# Designing a minibinder for a TIGR03792 family protein

The target is a TIGR03792 family protein from an Acidimicrobiaceae bacterium.

Target sequence: MRPPYAPGRRTLKSPAALPCGSPSASTLRLMVIEFLTFEVDPVERDEWLAEEERHWSRYLESRPGFAGKEIWVDDDDPGRVHAVIRWETQQAWDDVPGADVKAVDEAMGEWFREAAMRAFRVVRDC

Starting binder: EEPMTLKELIALHAKLEKELKKKLKGKKFYLSRSEKSGNIRLTLAGNSFLIKGNSDGIFEVYIYRRWYEAKNFDELVDFILEYQ

The two are predicted to dock like this:
Amino acid sequence: MRPPYAPGRRTLKSPAALPCGSPSASTLRLMVIEFLTFEVDPVERDEWLAEEERHWSRYLESRPGFAGKEIWVDDDDPGRVHAVIRWETQQAWDDVPGADVKAVDEAMGEWFREAAMRAFRVVRDC
Amino acid sequence: EEPMTLKELIALHAKLEKELKKKLKGKKFYLSRSEKSGNIRLTLAGNSFLIKGNSDGIFEVYIYRRWYEAKNFDELVDFILEYQ
Repeated sequence: MRPPYAPGRRTLKSPAALPCGSPSASTLRLMVIEFLTFEVDPVERDEWLAEEERHWSRYLESRPGFAGKEIWVDDDDPGRVHAVIRWETQQAWDDVPGADVKAVDEAMGEWFREAAMRAFRVVRDC
Repeated sequence: EEPMTLKELIALHAKLEKELKKKLKGKKFYLSRSEKSGNIRLTLAGNSFLIKGNSDGIFEVYIYRRWYEAKNFDELVDFILEYQ
């Protein structure tokens, strides 16, 4: 639960506020979201997550331009898991070798799960 | 079997751009390439494709965490168009 009502000690009025979503020269320079959706057996979910972290998160941590990864779980749908990966640029994501993708997926072994994969460009951020 | 050369990669990127502009009839898509990895990445209708080819003109396409093979450029385009 967010506290959306925390009235404010935060000064919401910066005198020199920079605009959200500063202009970008090209789409290749925008932050990109790799958004994965898995359906996994809820009984196995925590063990699957440990393997996903051991292999994929460990690999991603060292990639140039990797900017973070979050795992989202819906309490009302415990078998649905989203991996939300932030890349500083499209180029950083493009630079990941396909052979590495194959190797990390193979390392998952029996824990490999397919996922829907969507991509988003971040056109505004604050 | 052999990876594409840089010249072949640049040519494939341009060929895909041209063909997809023609066949998608105004639908937006984004193509990018990495000279470091030899990959082309395509975003179309929110879907992300990783595309790589070899010197024999065979392509591999990664989408939804599965790898698919296209035996030539026309098959590659046809596969992509299923997701428009």

Every structure and effect on binding here is a computed prediction, and none has been measured.

## 1. S48F + Y64F

Binder Ser48 rests against target Met117, and Tyr64 against target Ala116. What happens when both become phenylalanine?

Predicted affinity falls sharply. The binder adopts another pose, where neither ring keeps a steady contact. A bulky group at 48 may not fit beside the target's strand, though either mutation could be responsible.

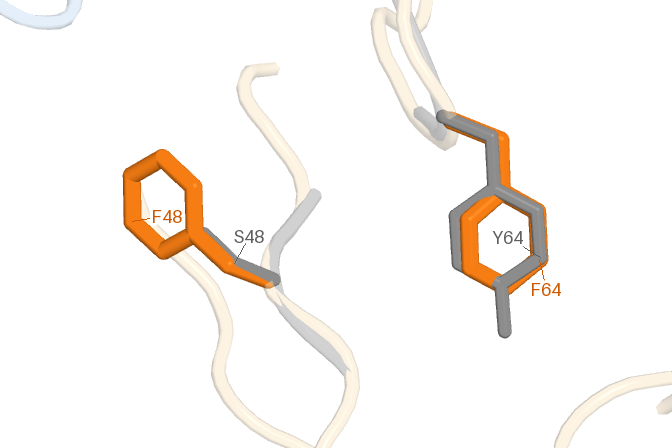
S48F and Y64F, overlaid on the variant's pose with no target residue near enough to draw; close-ups show old side chains gray, new ones orange and target residues blue. Each close-up shows one of several predicted models, with close polar atoms joined by dashes; only those that persist from model to model count as bonds in the text.

## 2. R41S + T43I

Binder Arg41 lies against target Trp93 and forms a salt bridge with Asp94, while Thr43 grazes target Ala119. Can serine and isoleucine take over?

The result is a large predicted loss, with no reliable pose. Serine has neither arginine's reach nor its charge, making Arg41's removal the likelier cause.

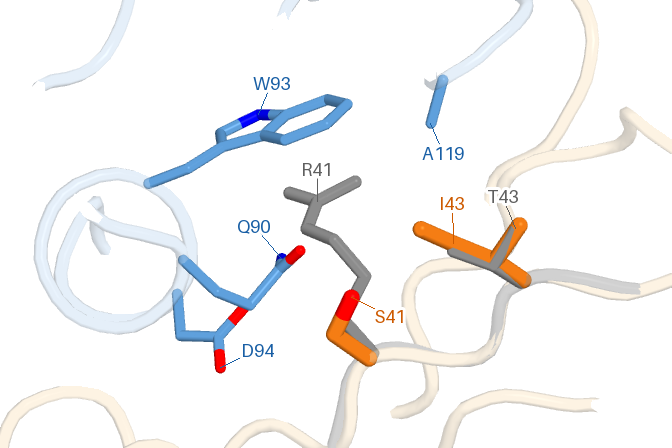
R41S and T43I, overlaid near target Gln90, Trp93, Asp94 and Ala119.

## 3. Y30D + S32K

Binder Tyr30 touches target Thr27, and Ser32 hydrogen-bonds to target Asp94. How do charged residues fare here?

This variant is far inferior by the score and cannot be placed with confidence. Lysine complements Asp94 in charge but may be too long, while aspartate gives up tyrosine's packing surface.

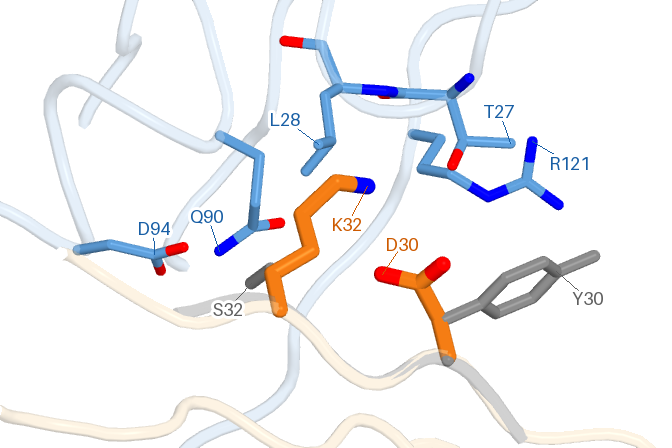
Y30D and S32K, overlaid near target Thr27, Gln90 and Asp94.

## 4. R41I + Y62I

Binder Arg41 engages target Trp93 and Asp94; Tyr62 packs against target Val101 and hydrogen-bonds to Asp105. Will isoleucine serve at both sites?

Predicted affinity falls steeply, and no dependable pose emerges. Each original side chain combines packing with a polar tip, and isoleucine can supply only packing, which may explain the result.

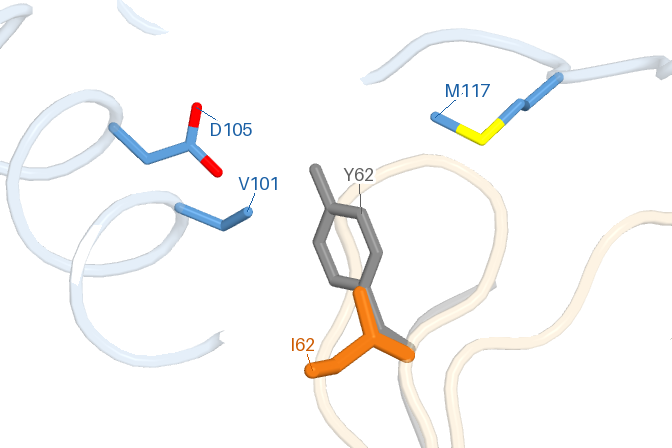
Y62I, overlaid near target Val101, Asp105 and Met117.

## 5. K28E + S32T

Binder Lys28 has no steady partner, and Ser32 bonds to target Asp94. What do a charge reversal and an added methyl group do?

They bring a predicted gain, and this variant becomes the current lead. Thr32 keeps the Asp94 bond and adds packing against target Gln90, although binder Ala45 loses its backbone bond to target Arg118. Glu28 makes no lasting contact, so threonine is the plausible, but unisolated, contributor.

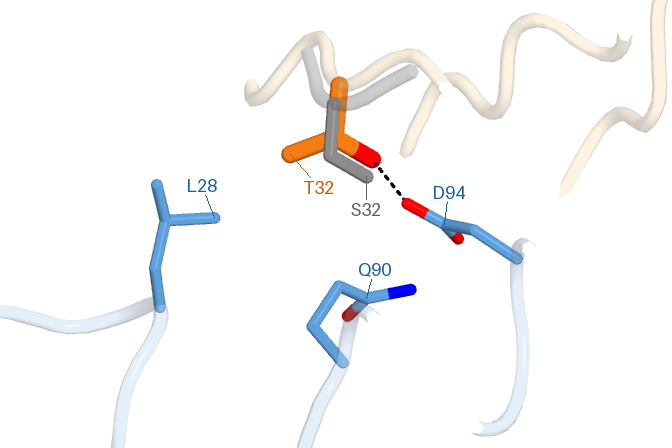
S32T with target Leu28, Gln90 and Asp94.

## 6. S37H + W67S

Binder Ser37 bonds to the backbone of target Asp94 and touches Asp95. Trp67 covers target Gly98, Val101 and Lys102. Can the small residue grow while the large one shrinks?

A large predicted loss follows, leaving the pose uncertain. Histidine may crowd a close backbone contact, and serine cannot cover the helix surface as tryptophan does.

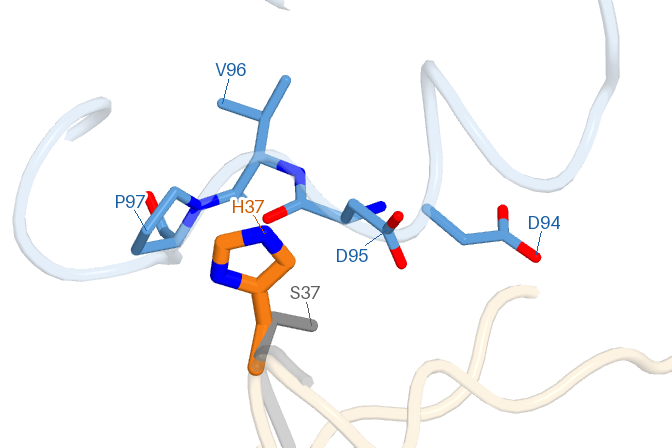
S37H, overlaid near target Asp94, Asp95, Val96 and Pro97.

## 7. L50M + R65S

Binder Leu50 brushes target Gly98. Arg65 packs against a target patch including Phe38 and Phe112, and forms salt bridges with Glu52 and Asp105. How do methionine and serine compare?

Predicted affinity is about unchanged, so the current lead stays. Ser65 loses the salt bridges but still touches target Phe112 and Glu114 and bonds to the Ala115 backbone. Met50 packs against target Gly98 and Val101, perhaps compensating.

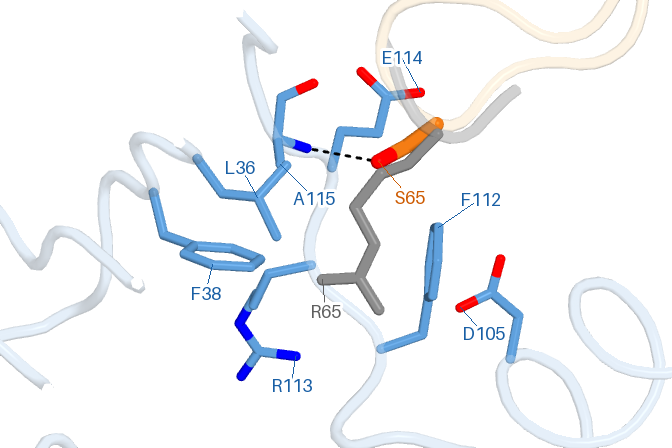
R65S with target Phe38, Asp105, Phe112, Glu114 and Ala115.

## 8. Y30H + S34H

In the current lead, Tyr30 only skims target Gln90 and Arg121, while Ser34 sits against target Asp94 and bonds to Asp95. Does histidine suit these sites?

The variant is much inferior by the score. The binder docks differently, with His34 meeting target Asp46 and Glu47 and His30 lacking a stable partner. Ser34's original site may be too tight for a ring.

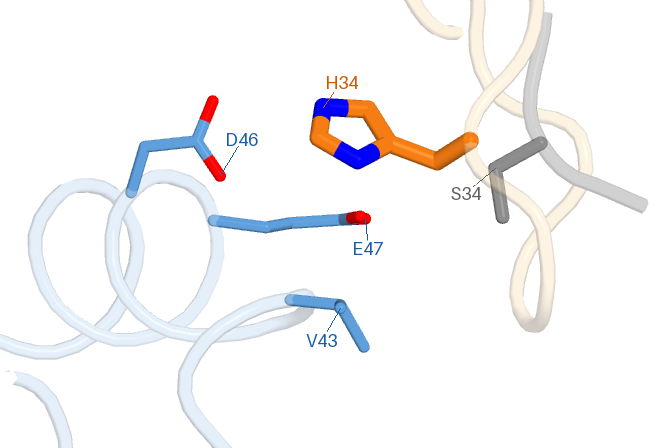
S34H, overlaid on the variant's pose near target Val43, Asp46 and Glu47.

## 9. Y30M + A45G

Binder Tyr30 lightly touches target Gln90 and Arg121, and Ala45 has no regular contact. What comes of methionine and glycine?

Predicted affinity rises, making this the current lead. Met30 packs against target Pro19, Pro23 and Gln90, while Gly45 just reaches target Arg118. Binder Glu17 also gains contact with target Gly21 and hydrogen bonds to Ser22. A flexible, nonpolar side chain at 30 may help this proline-rich loop settle against the binder, though glycine could contribute too.

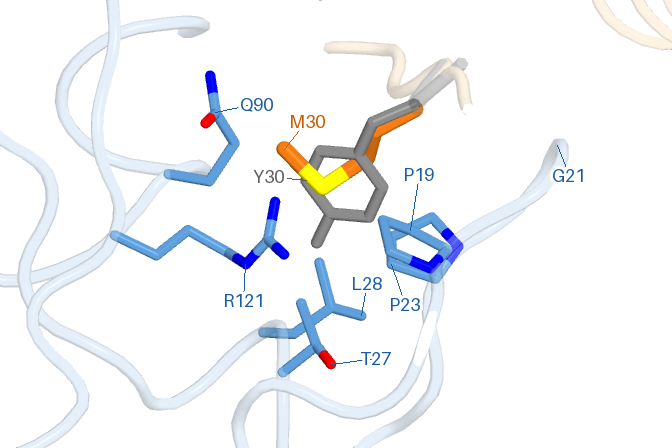
Y30M with target Pro19, Gly21, Pro23 and Gln90.

## 10. K36M + Y62D

Binder Lys36 leans on target Asp95. Tyr62 contacts target Val101 and Met117 and bonds to Asp105. Can methionine and aspartate replace them?

The predicted loss is large, and the complex has no trustworthy pose. Aspartate would remove the ring and put negative charge near target Asp105, while methionine removes positive charge beside Asp95. Both could hurt.

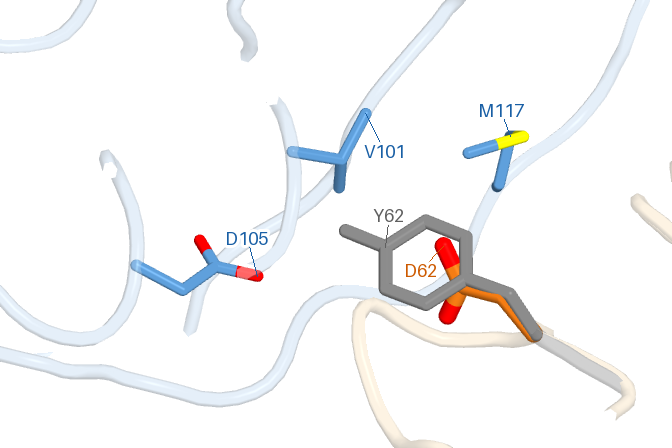
Y62D with target Val101, Asp105 and Met117.

## 11. K21L + L31I

Binder Lys21 grazes target Cys20 and Gly21, and Leu31 forms a backbone hydrogen bond with that glycine. What do leucine and isoleucine change?

Predicted affinity falls a long way. The pose shifts, and neither new residue holds a contact. Isoleucine could make the same backbone bond, so the contacts do not explain this result.

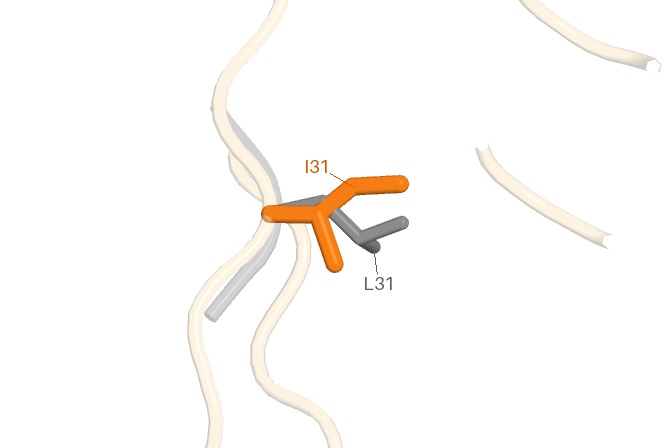
L31I, overlaid on the variant's pose, with no target residue close enough to draw.

## 12. K52P + R65E

Binder Lys52 sits near the like-charged target Lys102, and Arg65 pairs with target Glu52 and Asp105. How does the design respond to proline and a reversed charge?

It is inferior by the score. Glu65 retains some packing but lies near the target's acidic Glu34 and Asp105, where repulsion is likely. Pro52 has no steady contact and may distort its strand.

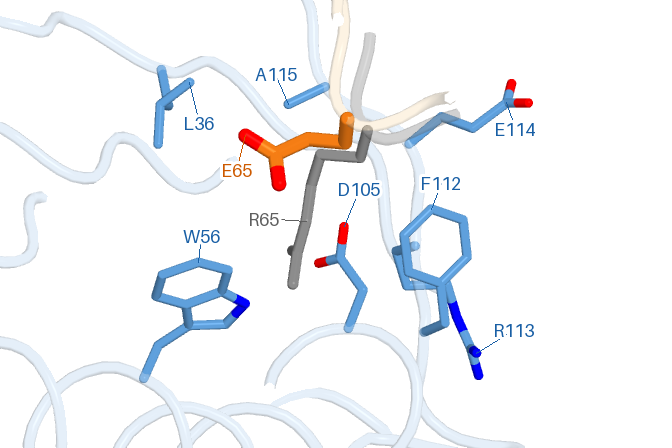
R65E with target Asp105, Phe112, Glu114 and Ala115.

## 13. K52V + A70L

Binder Lys52 still neighbors target Lys102, while Ala70 has no lasting target contact. What if both become larger or more hydrophobic, with valine at 52 and leucine at 70?

There is a predicted gain, and the variant becomes the current lead. Neither new residue steadily touches the target, and binder Phe29 loses a backbone bond to target Cys20. Valine may help by removing repulsion while suiting a strand better than proline; leucine might support the fold.

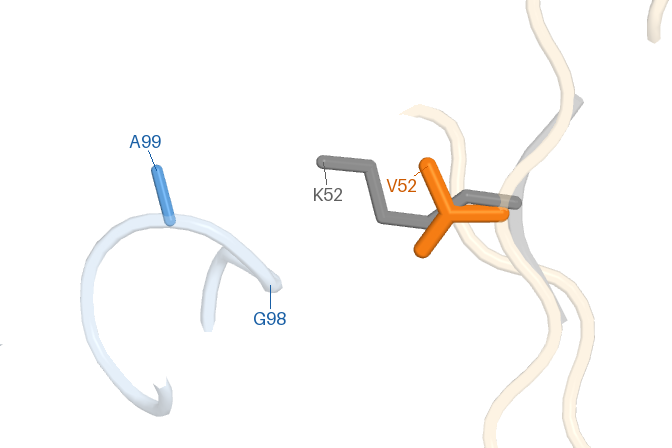
K52V with target Gly98 and Ala99.

## 14. K36I + R41L

Binder Lys36 touches target Asp95, and Arg41 meets target Trp93 and Asp94. Are nonpolar side chains enough here?

Predicted affinity falls heavily. Ile36 and Leu41 touch the same residues, but the salt bridge disappears, as do binder Glu17's contacts with the target loop. As every Arg41 replacement has accompanied a large loss, these aspartates probably favor positive partners.

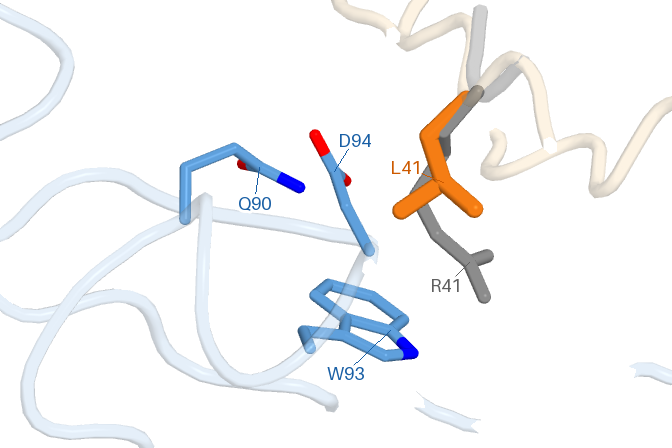
R41L with target Gln90, Trp93 and Asp94.

## 15. Y64W + W67M

Binder Tyr64 lies on target Ala116 and Met117, and Trp67 on target Gly98, Val101 and Lys102. Can tryptophan move to 64, with methionine at 67?

This variant is far inferior by the score, with no convincing pose. Methionine, like serine earlier, lacks the broad ring that position 67 seems to need, although Trp64 may also fit poorly.

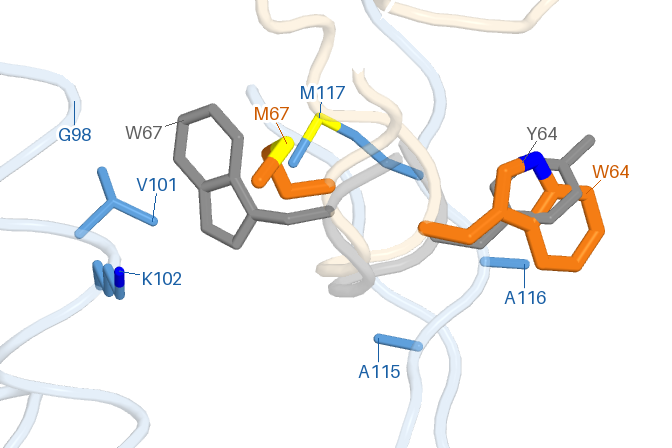
Y64W and W67M with target Gly98, Val101, Lys102, Ala116 and Met117.

## 16. Y64R + R66I

Binder Tyr64 contacts target Ala116 and Met117, while Arg66 forms a salt bridge with target Glu114. What happens if arginine moves to 64 and isoleucine fills 66?

Predicted affinity holds roughly level, and the current lead is kept. Arg64 takes over the salt bridge and makes a backbone bond with target Ala115, while Ile66 still touches Glu114. That glutamate can apparently be served from either position.

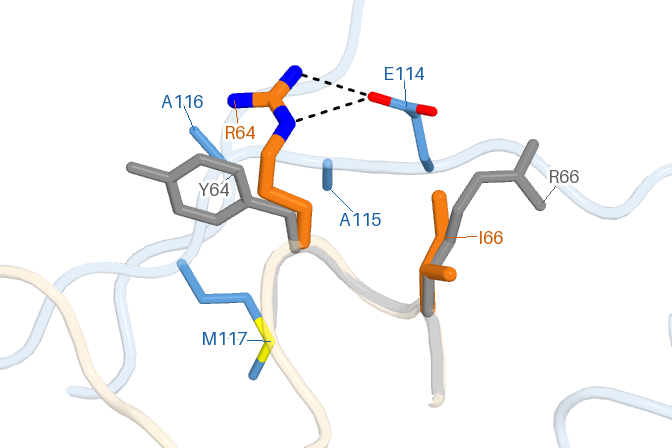
Y64R and R66I with target Glu114, Ala115, Ala116 and Met117.

## 17. H13Y + E60S

Binder His13 brushes target Ser22, and Glu60 forms a salt bridge with target Lys102. Where do tyrosine and serine leave the design?

The two designs are about equal by the score, so neither mutation is adopted. Tyr13 hydrogen-bonds to Ser22, and binder Phe29 gains a backbone bond with target Pro19, but Ser60 loses contact. These changes may cancel, or each may matter little.

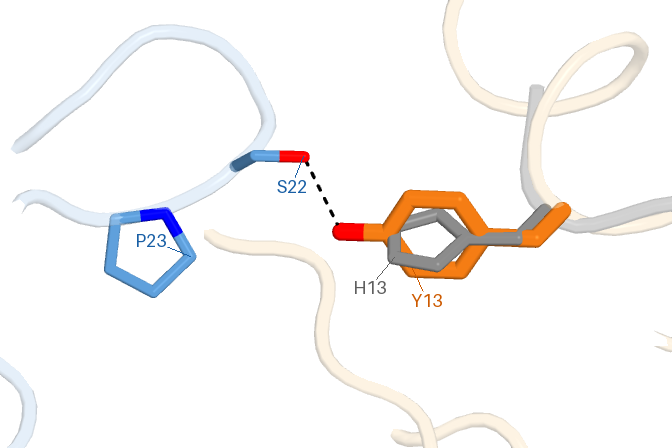
H13Y with target Ser22 and Pro23.

## 18. E60T + Y62D

Binder Glu60 pairs with target Lys102, and Tyr62 engages target Val101 and Asp105. How do threonine and aspartate perform together?

They give a large predicted loss. Thr60 has no stable partner, Asp62 faces the like charge of Asp105, and binder Tyr64 leaves target Met117. Because the previous variant tolerated losing Glu60, Y62D is the stronger suspect.

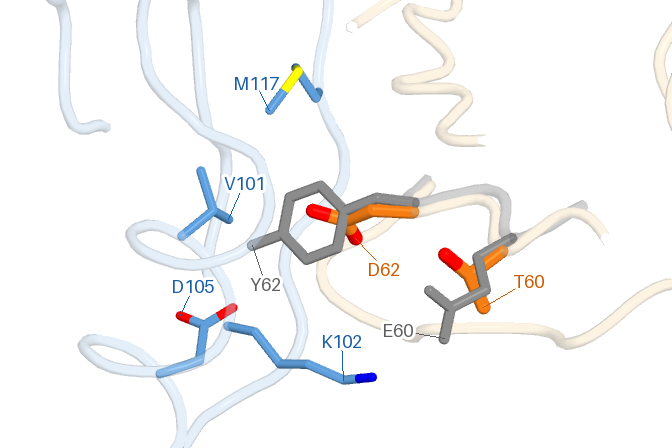
E60T and Y62D with target Val101, Lys102, Asp105 and Met117.

## 19. K36V + Y62S

Binder Lys36 rests on target Asp95, and Tyr62 packs against target Val101 while offering its hydroxyl to Asp105. Will valine and a shorter hydroxyl-bearing residue do?

Predicted affinity falls. Val36 still touches Asp95, but Ser62 makes no steady contact, and the binder loses backbone bonds to target Asp94 and Ala119. Serine is probably too short to stand in for tyrosine, though the lost charge at 36 may also count.

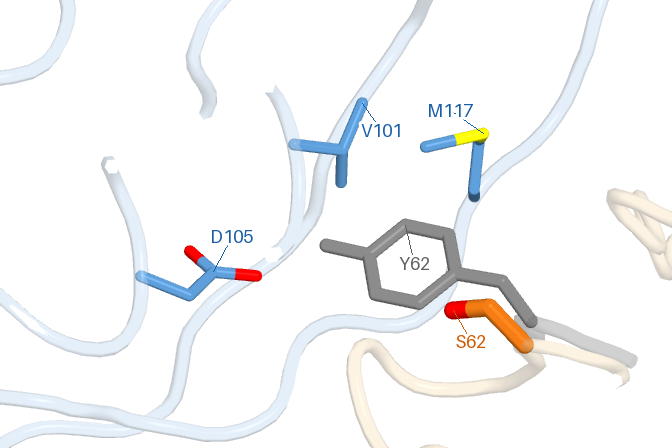
Y62S with target Val101, Asp105 and Met117.

## What the predictions favor

The best design is variant 13, carrying K28E + Y30M + S32T + A45G + K52V + A70L. It is far superior to the starting binder by the score, and its interface is confidently modelled.

Final binder: EEPMTLKELIALHAKLEKELKKKLKGKEFMLTRSEKSGNIRLTLGGNSFLIVGNSDGIFEVYIYRRWYELKNFDELVDFILEYQ

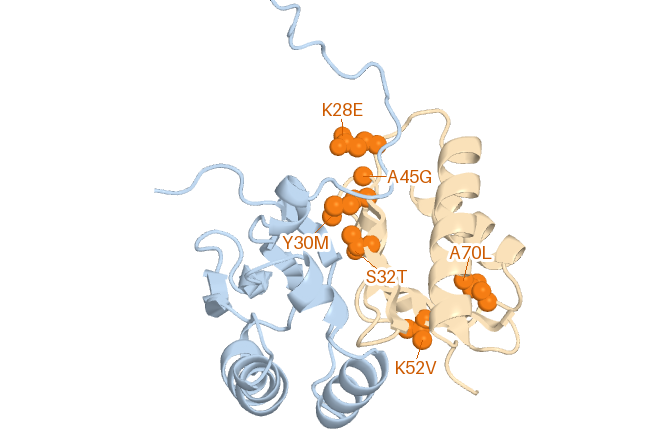
The final complex, with the target pale blue, the binder pale orange and side chains changed from the start as orange spheres.

Mutations always came in pairs, so individual preferences remain inferences. Around target Trp93, Asp94 and Asp95, the predictions favor arginine at binder position 41 and small hydroxyl-bearing residues at 32, 34 and 37, with threonine preferred at 32. Lys36 is worth retaining, although it was only changed alongside Arg41 or Tyr62.

Along the target helix from Gly98 to Asp105, they favor the binder's aromatic Tyr62 and Trp67, which offer broad packing and, from tyrosine, a hydrogen bond. Near the target's proline-rich loop, flexible, nonpolar Met30 is favored, with binder Glu17 and Leu31 supplying hydrogen bonds. Uncharged valine suits binder position 52, near target Lys102.

Binder positions 60, 64, 65 and 66 contact the target but can tolerate change, at least when another mutation may compensate. The predictions argue against negative charge at 62 or 65, removing Arg41 or the rings at 62 and 67, placing bulky residues at the small polar sites, and putting proline in the strand at 52.